The target, a glutaminase sequence from Microbacteriaceae: MSDDPRIAAARAAIESTVRTLAEADARTELRAEIVEPRRVLGVRRSPQLHPRGRVWRLGVLLLDDSGALFATGASVRAADPKHLALQSSVAYQRREVKVMARAAGVPDGETIDLDALPLDLAELTPAEPNLGPLVLADDGVRVRWAPGAATVPLDAYLRERAELLAHPLPGSVD

The starting design, a 64-residue minibinder: DKEEELRKAIKAFLKAAAKEFEDFIEYFEEQGIGPDDPAFQKSLKILMNMFKRHFEELLKEARR

A model of the two together, with the target as the first chain:
């Protein structure tokens, strides 16, 4: 559990990744939740989008600057409506989210991560070795980066994704 | 049976890689950066090395 060297190594890899991304000022996305307001005098108000912080997107994982890790859920980005429809089977939901995001003051062009699933490494045990995309294997914590795909070591996954995300903005000389 | 399992894993890998590659292209298109830009080429090399490593892991699991 807390003494498992595989979990300790995973926590160390996460902490190292946070430092790397923070030092690089790597681009972030908005994590948010859709909140249903309570009925007031028999009137139901529209759902609202509530920002919940900034995260780095690392493939199938999201990571915030406190080291909290999440599995990705749905995402919405301001783009041509045709492109949004092509990118998602929940096209109607994406249009409503775009309206809610504007009402919440979210700038155009932001990527909004909805339904992110918190991943608490304490829940990974030999008896319960699967937690979202994470797998506790004999050689360490691994990530299943796509349905049906093989797993890869978490430390390598984080390092390679952080490398991709930490690059300077396009057009930089470095 | 093992061949069928490998075929399914390769198909899953290709589908996931295609999705990631599409996202990569879209990101640079939004920035107005074409494939001749050094930033595009450097990032593409990193992405391809990622795919190579993931495919190598797939092959290791297929041999178990």

The binder's two helices lay against a target loop running from W145 to P153, the helix carrying Y157, E160, R161 and L164, and a further loop from H167 to P170. Target arginines R27, R77 and R142 also met the binder.

All structures and binding effects here were computed, not observed. Each mutant was made from, and compared with, the best design so far, called the template. Edits always refer to the binder.

## Mutant 1

Consider E20->K. Predicted affinity fell far below the template's. In helix 1, E20 had formed a salt bridge with target R161, and the lysine mutant could not be placed reliably. Reversing the charge probably turned attraction into repulsion.

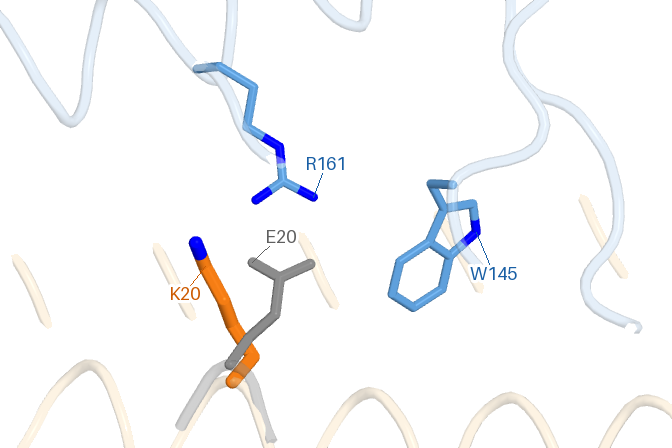
E20->K laid onto the earlier pose near target W145 and R161, with the old side chain gray, the new one orange and target residues blue. Throughout, dashed lines are the polar contacts of just the one model drawn; only those that persist from model to model count as bonds in the text.

## Mutant 2

A39->E/L58->Y was predicted to weaken binding severely. In helix 2, A39 had rested on target P170 and L58 had grazed target A150. No dependable pose emerged. Either larger side chain may have crowded the interface.

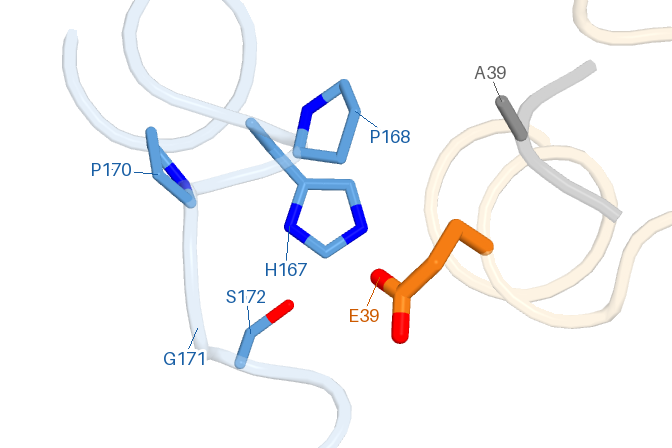
A39->E near target H167, P168 and P170.

## Mutant 3

The E20->I/E61->R mutant was expected to bind less tightly than the template. Its placement was uncertain. Isoleucine could not keep the salt bridge to target R161, while the helix 2 edit replaced a glutamate that had hydrogen-bonded to the backbone of target T151. Either loss could have mattered.

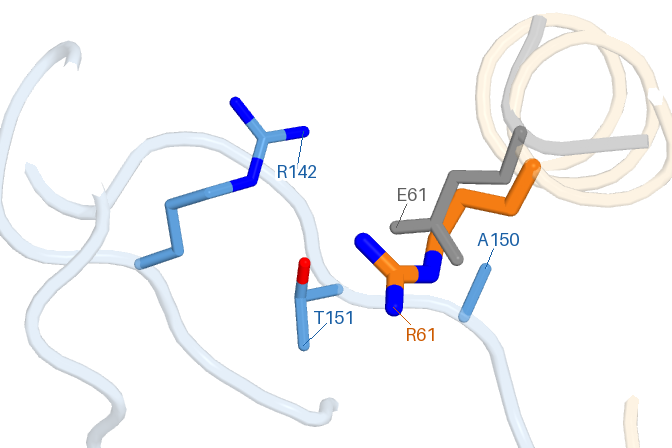
E61->R near target R142, A150 and T151.

## Mutant 4

For Y27->E, computed affinity was much higher. The helix 1 tyrosine had leaned on target R27, whereas glutamate formed a salt bridge with it, and binder F51 gained contact with target W145. Charge pairing or a better overall seating may explain the gain. This mutant became the template.

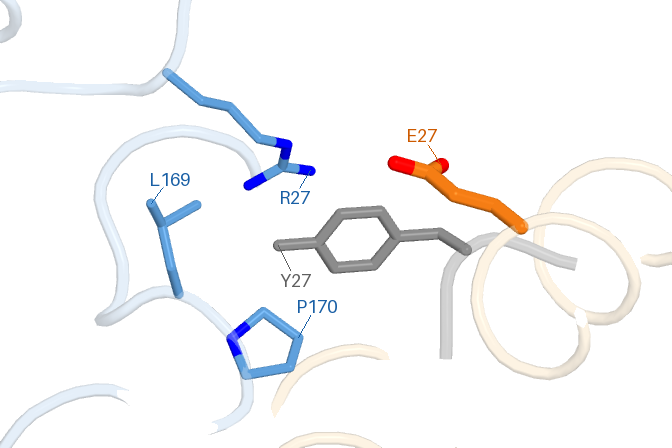
Y27->E with target R27, L169 and P170.

## Mutant 5

Once E30->Q/E57->V was made, the modelled interaction was badly undermined. Glutamine in helix 1 lost the salt bridge to target R77. In helix 2, E57 had paired with target R142 and lain across V152 and P153, but valine only brushed that area. Its short reach may have mattered, though the edits were not separated.

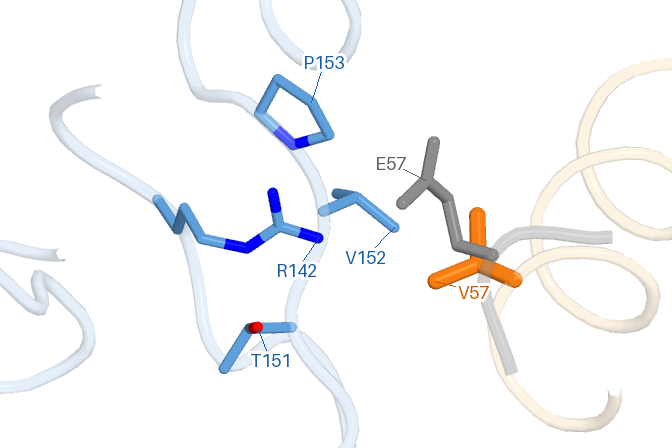
E57->V with target R142, V152 and P153.

## Mutant 6

Consider A16->G/F28->A, both in helix 1. Predicted affinity rose. A16 had sat against target W145, which glycine scarcely reached, and alanine gave up F28's faint contact with target P170. These reduced contacts did not explain the improvement. Both edits were carried into the template.

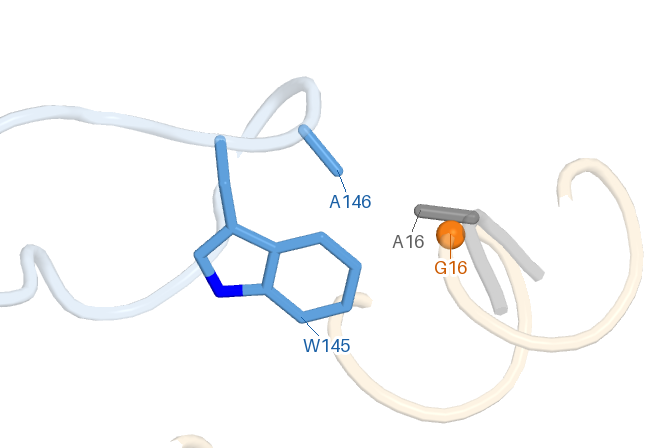
A16->G beside target W145 and A146.

## Mutant 7

E30->N/I46->G had little effect on predicted binding. Asparagine only skimmed target R77, but binder E27 took over the salt bridge, perhaps compensating. Glycine in helix 2 shed most of I46's packing against target E163, L164 and H167, and binder H54 lost a hydrogen bond to target E160. Why this cost so little was unclear. The template stayed.

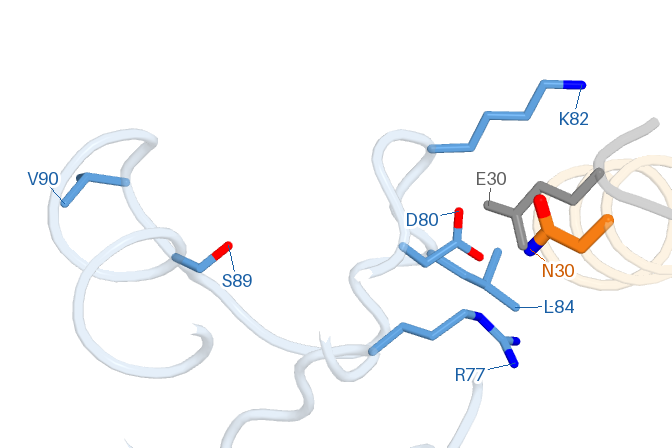
E30->N near target R77, D80 and K82.

## Mutant 8

The E5->K/H54->F mutant was predicted to bind more tightly. Position 5, in helix 1, made no lasting contact either way. In helix 2, phenylalanine kept the histidine's packing on target W145, V152 and Y157 without its hydrogen bond to E160, and binder I33 gained contact with target L169. A nonpolar ring plausibly suited this hydrophobic patch, although it was not tested alone. Both edits joined the template.

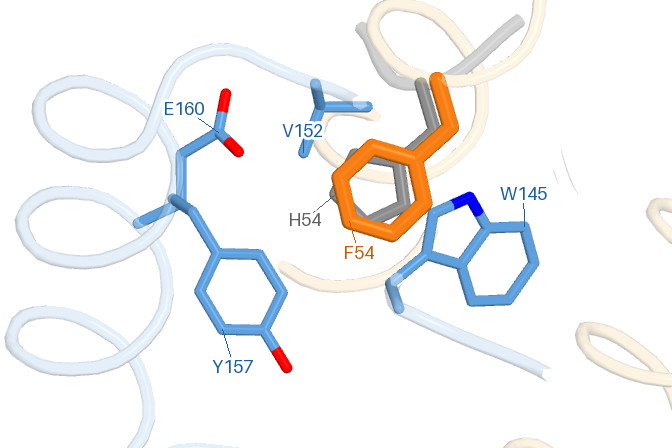
H54->F among target W145, V152, Y157 and E160.

## Mutant 9

For E57->R, computed affinity was similar to the template's. Arginine lost the salt bridge to target R142 but still covered V152 and P153, while binder E61 paired with R142 instead. Together with the valine mutant, this suggested that length mattered more than charge here, at least with another acid nearby. The edit was not kept.

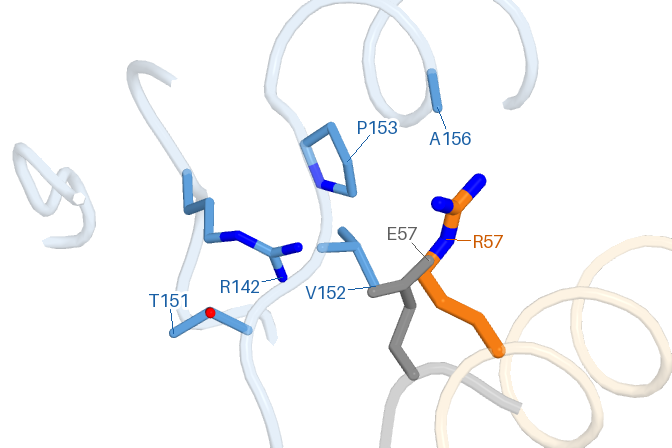
E57->R with target R142, V152 and P153.

## Mutant 10

Once R64->K was made, the modelled interaction was preserved. Neither side chain at the binder's C-terminus held a contact with the target, and the charge was unchanged. So was the template.

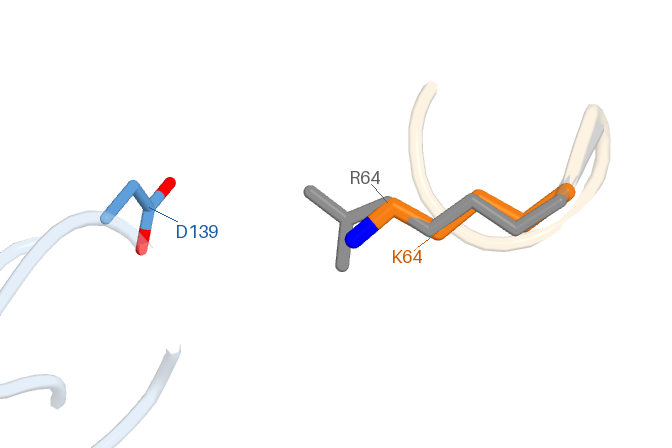
R64->K with target D139.

## Mutant 11

Consider D37->H/L58->A. Predicted affinity was neither raised nor lowered. In the loop between the binder's helices, histidine reached target P170, which aspartate had not. Position 58 still just grazed target A150, and binder S43 gained a hydrogen bond to the backbone of target H167. The added contacts brought no net benefit, and neither edit was kept.

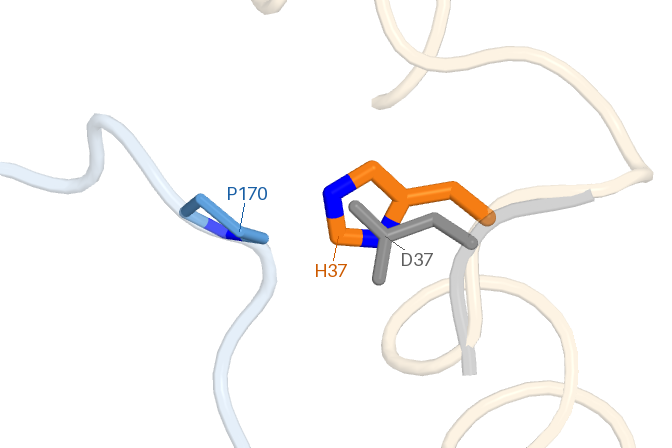
D37->H beside target P170.

## Mutant 12

E30->H/E57->R left predicted binding about the same. Histidine traded the salt bridge with target R77 for packing on R77 and H83. Arginine again covered target V152 and P153 as binder E61 paired with target R142, while binder I33 lost target L169. Neither original salt bridge seemed essential. The template stood.

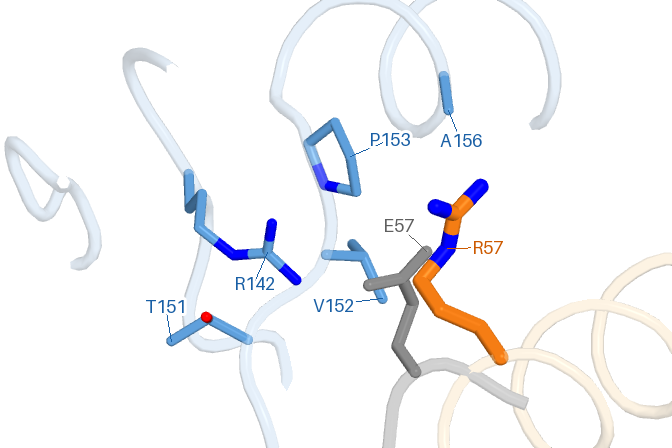
E57->R near target R142, V152 and P153.

## Mutant 13

The E29->K/E61->D mutant was expected to bind about as well as the template. Position 29, in helix 1, stayed out of steady contact, and the shorter aspartate loosened E61's packing on target A150. Both positions appeared peripheral, and the edits were dropped.

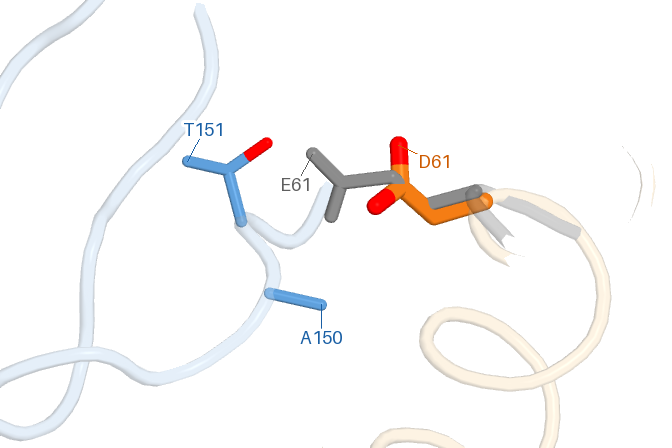
E61->D beside target A150 and T151.

## Mutant 14

For Q31->L/M50->N, computed affinity was far lower. Leucine, late in helix 1, settled on target L169, which glutamine had only brushed. In helix 2, asparagine exchanged methionine's packing along target E160 and R161 for a hydrogen bond to R161. Binder E20, K42 and F54 also gained contacts. Losing a long nonpolar side chain at the center may have outweighed these additions, but position 31 could also have been responsible.

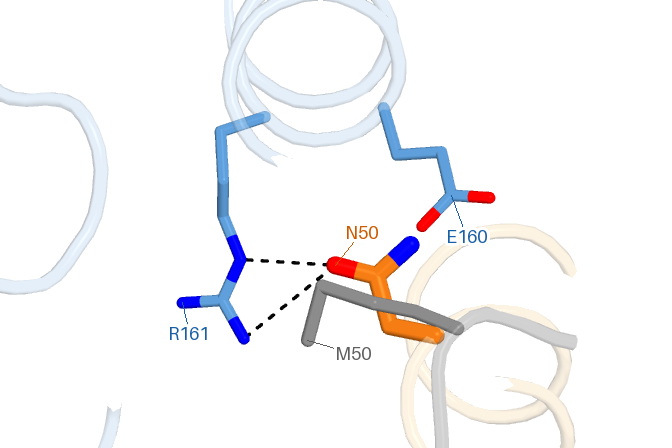
M50->N with target E160 and R161.

## Mutant 15

Once F13->W/E27->A/F54->Y was made, the modelled interaction held level. Tryptophan in helix 1 stayed on target W145. E27 had no steady contact in this template, so alanine had little to lose. Tyrosine kept target W145 and V152 but swapped Y157 for a hydrogen bond to R161, and binder A12 reached target A149. The aromatic exchanges seemed tolerated, but the template was retained.

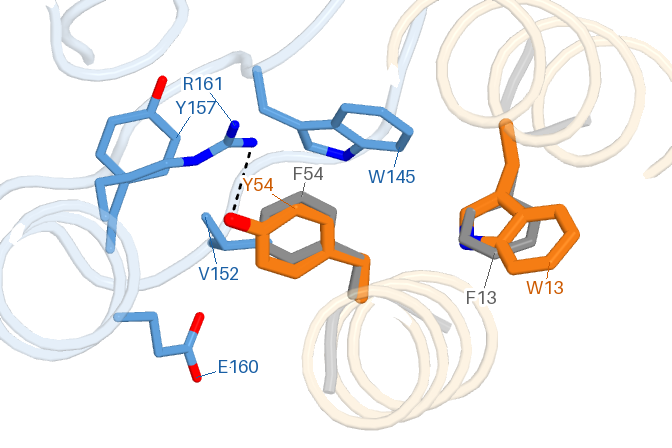
F54->Y and F13->W with target W145, V152, Y157 and R161.

## Mutant 16

Consider A39->L/F54->M. Predicted affinity dropped sharply. A39 had lightly touched target H167 and L169, whereas leucine lay on P168. Methionine met the same target residues as phenylalanine: W145, V152 and Y157. The contacts did not settle the cause, which may have been added bulk at 39 or the loss of a flat ring at 54.

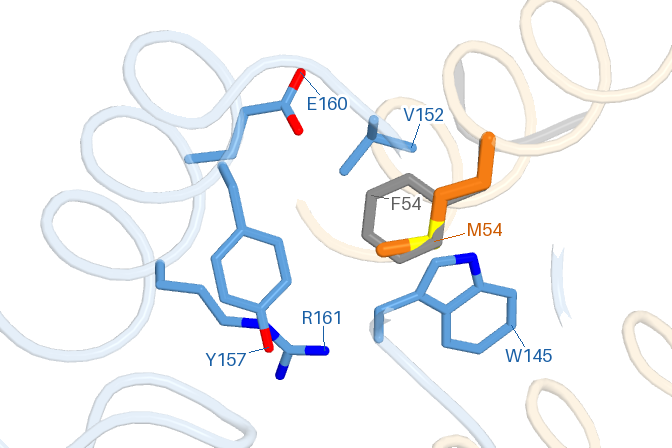
F54->M among target W145, V152 and Y157.

## Mutant 17

Q31->I/F40->I was predicted to weaken binding greatly. Both original residues, one on each helix, had brushed target L169, and the mutant yielded no trustworthy pose. Isoleucine's branching near the backbone may have disturbed the way the helices met that loop.

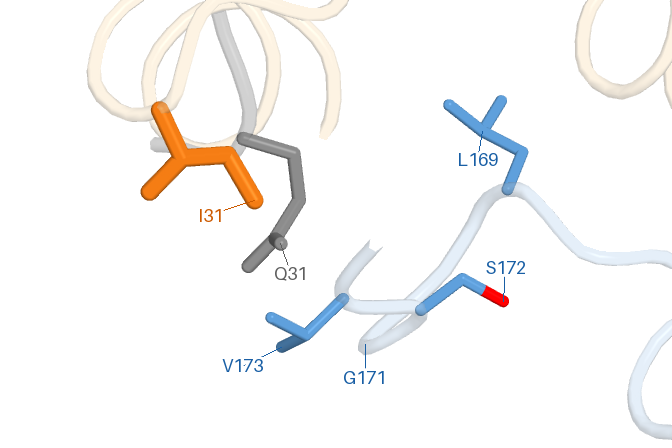
Q31->I laid onto the earlier pose near target L169, G171 and S172.

## Mutant 18

The F13->L/D37->H/S43->R mutant was expected to bind more tightly than the template. Leucine stayed on target W145, and histidine again reached P170. In helix 2, S43 had hydrogen-bonded to target H167. Arginine bonded to the backbones of L164 and H167 and stretched along H167, P168 and L169.

Elsewhere, binder Q31 bonded to the backbone of target G171, binder R53 reached target A156, and binder A12 shifted from target G148 to A149. Binder E30 lost target R77, and binder I33 lost target L169. Arginine can donate hydrogen bonds to exposed carbonyls at a helix end, making it a plausible contributor, though it was not isolated. All three edits were kept.

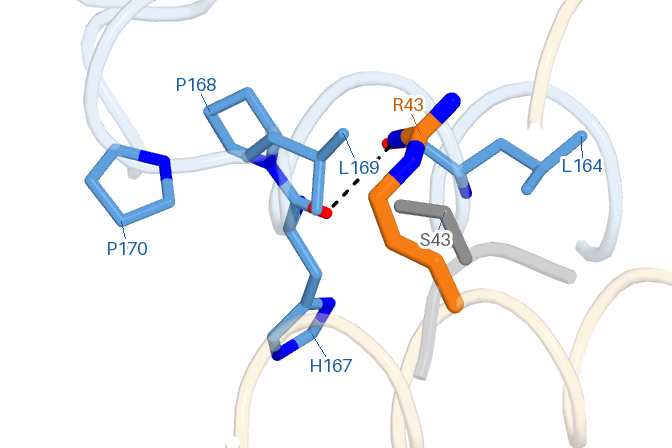
S43->R with target L164, H167, P168 and L169.

## What the target wants

Mutant 18 was the best design overall, with a confidently modelled interface and predicted binding far stronger than at the start. It carried E5->K/F13->L/A16->G/Y27->E/F28->A/D37->H/S43->R/H54->F.

Its sequence: DKEEKLRKAIKALLKGAAKEFEDFIEEAEEQGIGPDHPAFQKRLKILMNMFKRFFEELLKEARR

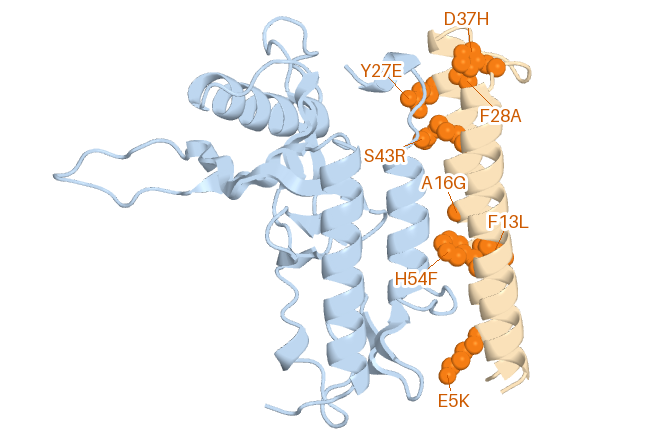
The final complex, with the target pale blue, the binder pale orange and side chains that differ from the start as orange spheres.

The predictions favored a nonpolar center: a ring at binder position 54 against target W145, V152 and Y157, hydrophobic residues at 13 and 51 on W145, and methionine at 50 along E160, R161 and L164. Around it, they favored an acid at binder position 20 for target R161, and a long side chain of either charge at 57 over target V152 and P153. Glutamate was preferred to tyrosine at binder position 27, although its partners shifted, ending on target L169 and S172.

At the target's H167 to G171 stretch, the predictions favored a binder with arginine at 43 and glutamine at 31 for backbone hydrogen bonds, and a small residue at 39 beside target P170. Binder positions 29, 30 and 64 appeared permissive.

The clearest thing to avoid was a positive charge at binder position 20. Bulk at 39, aliphatic replacements at 31 or 40, asparagine at 50, methionine at 54 and valine at 57 were also disfavored, with less certainty because each came paired with another edit.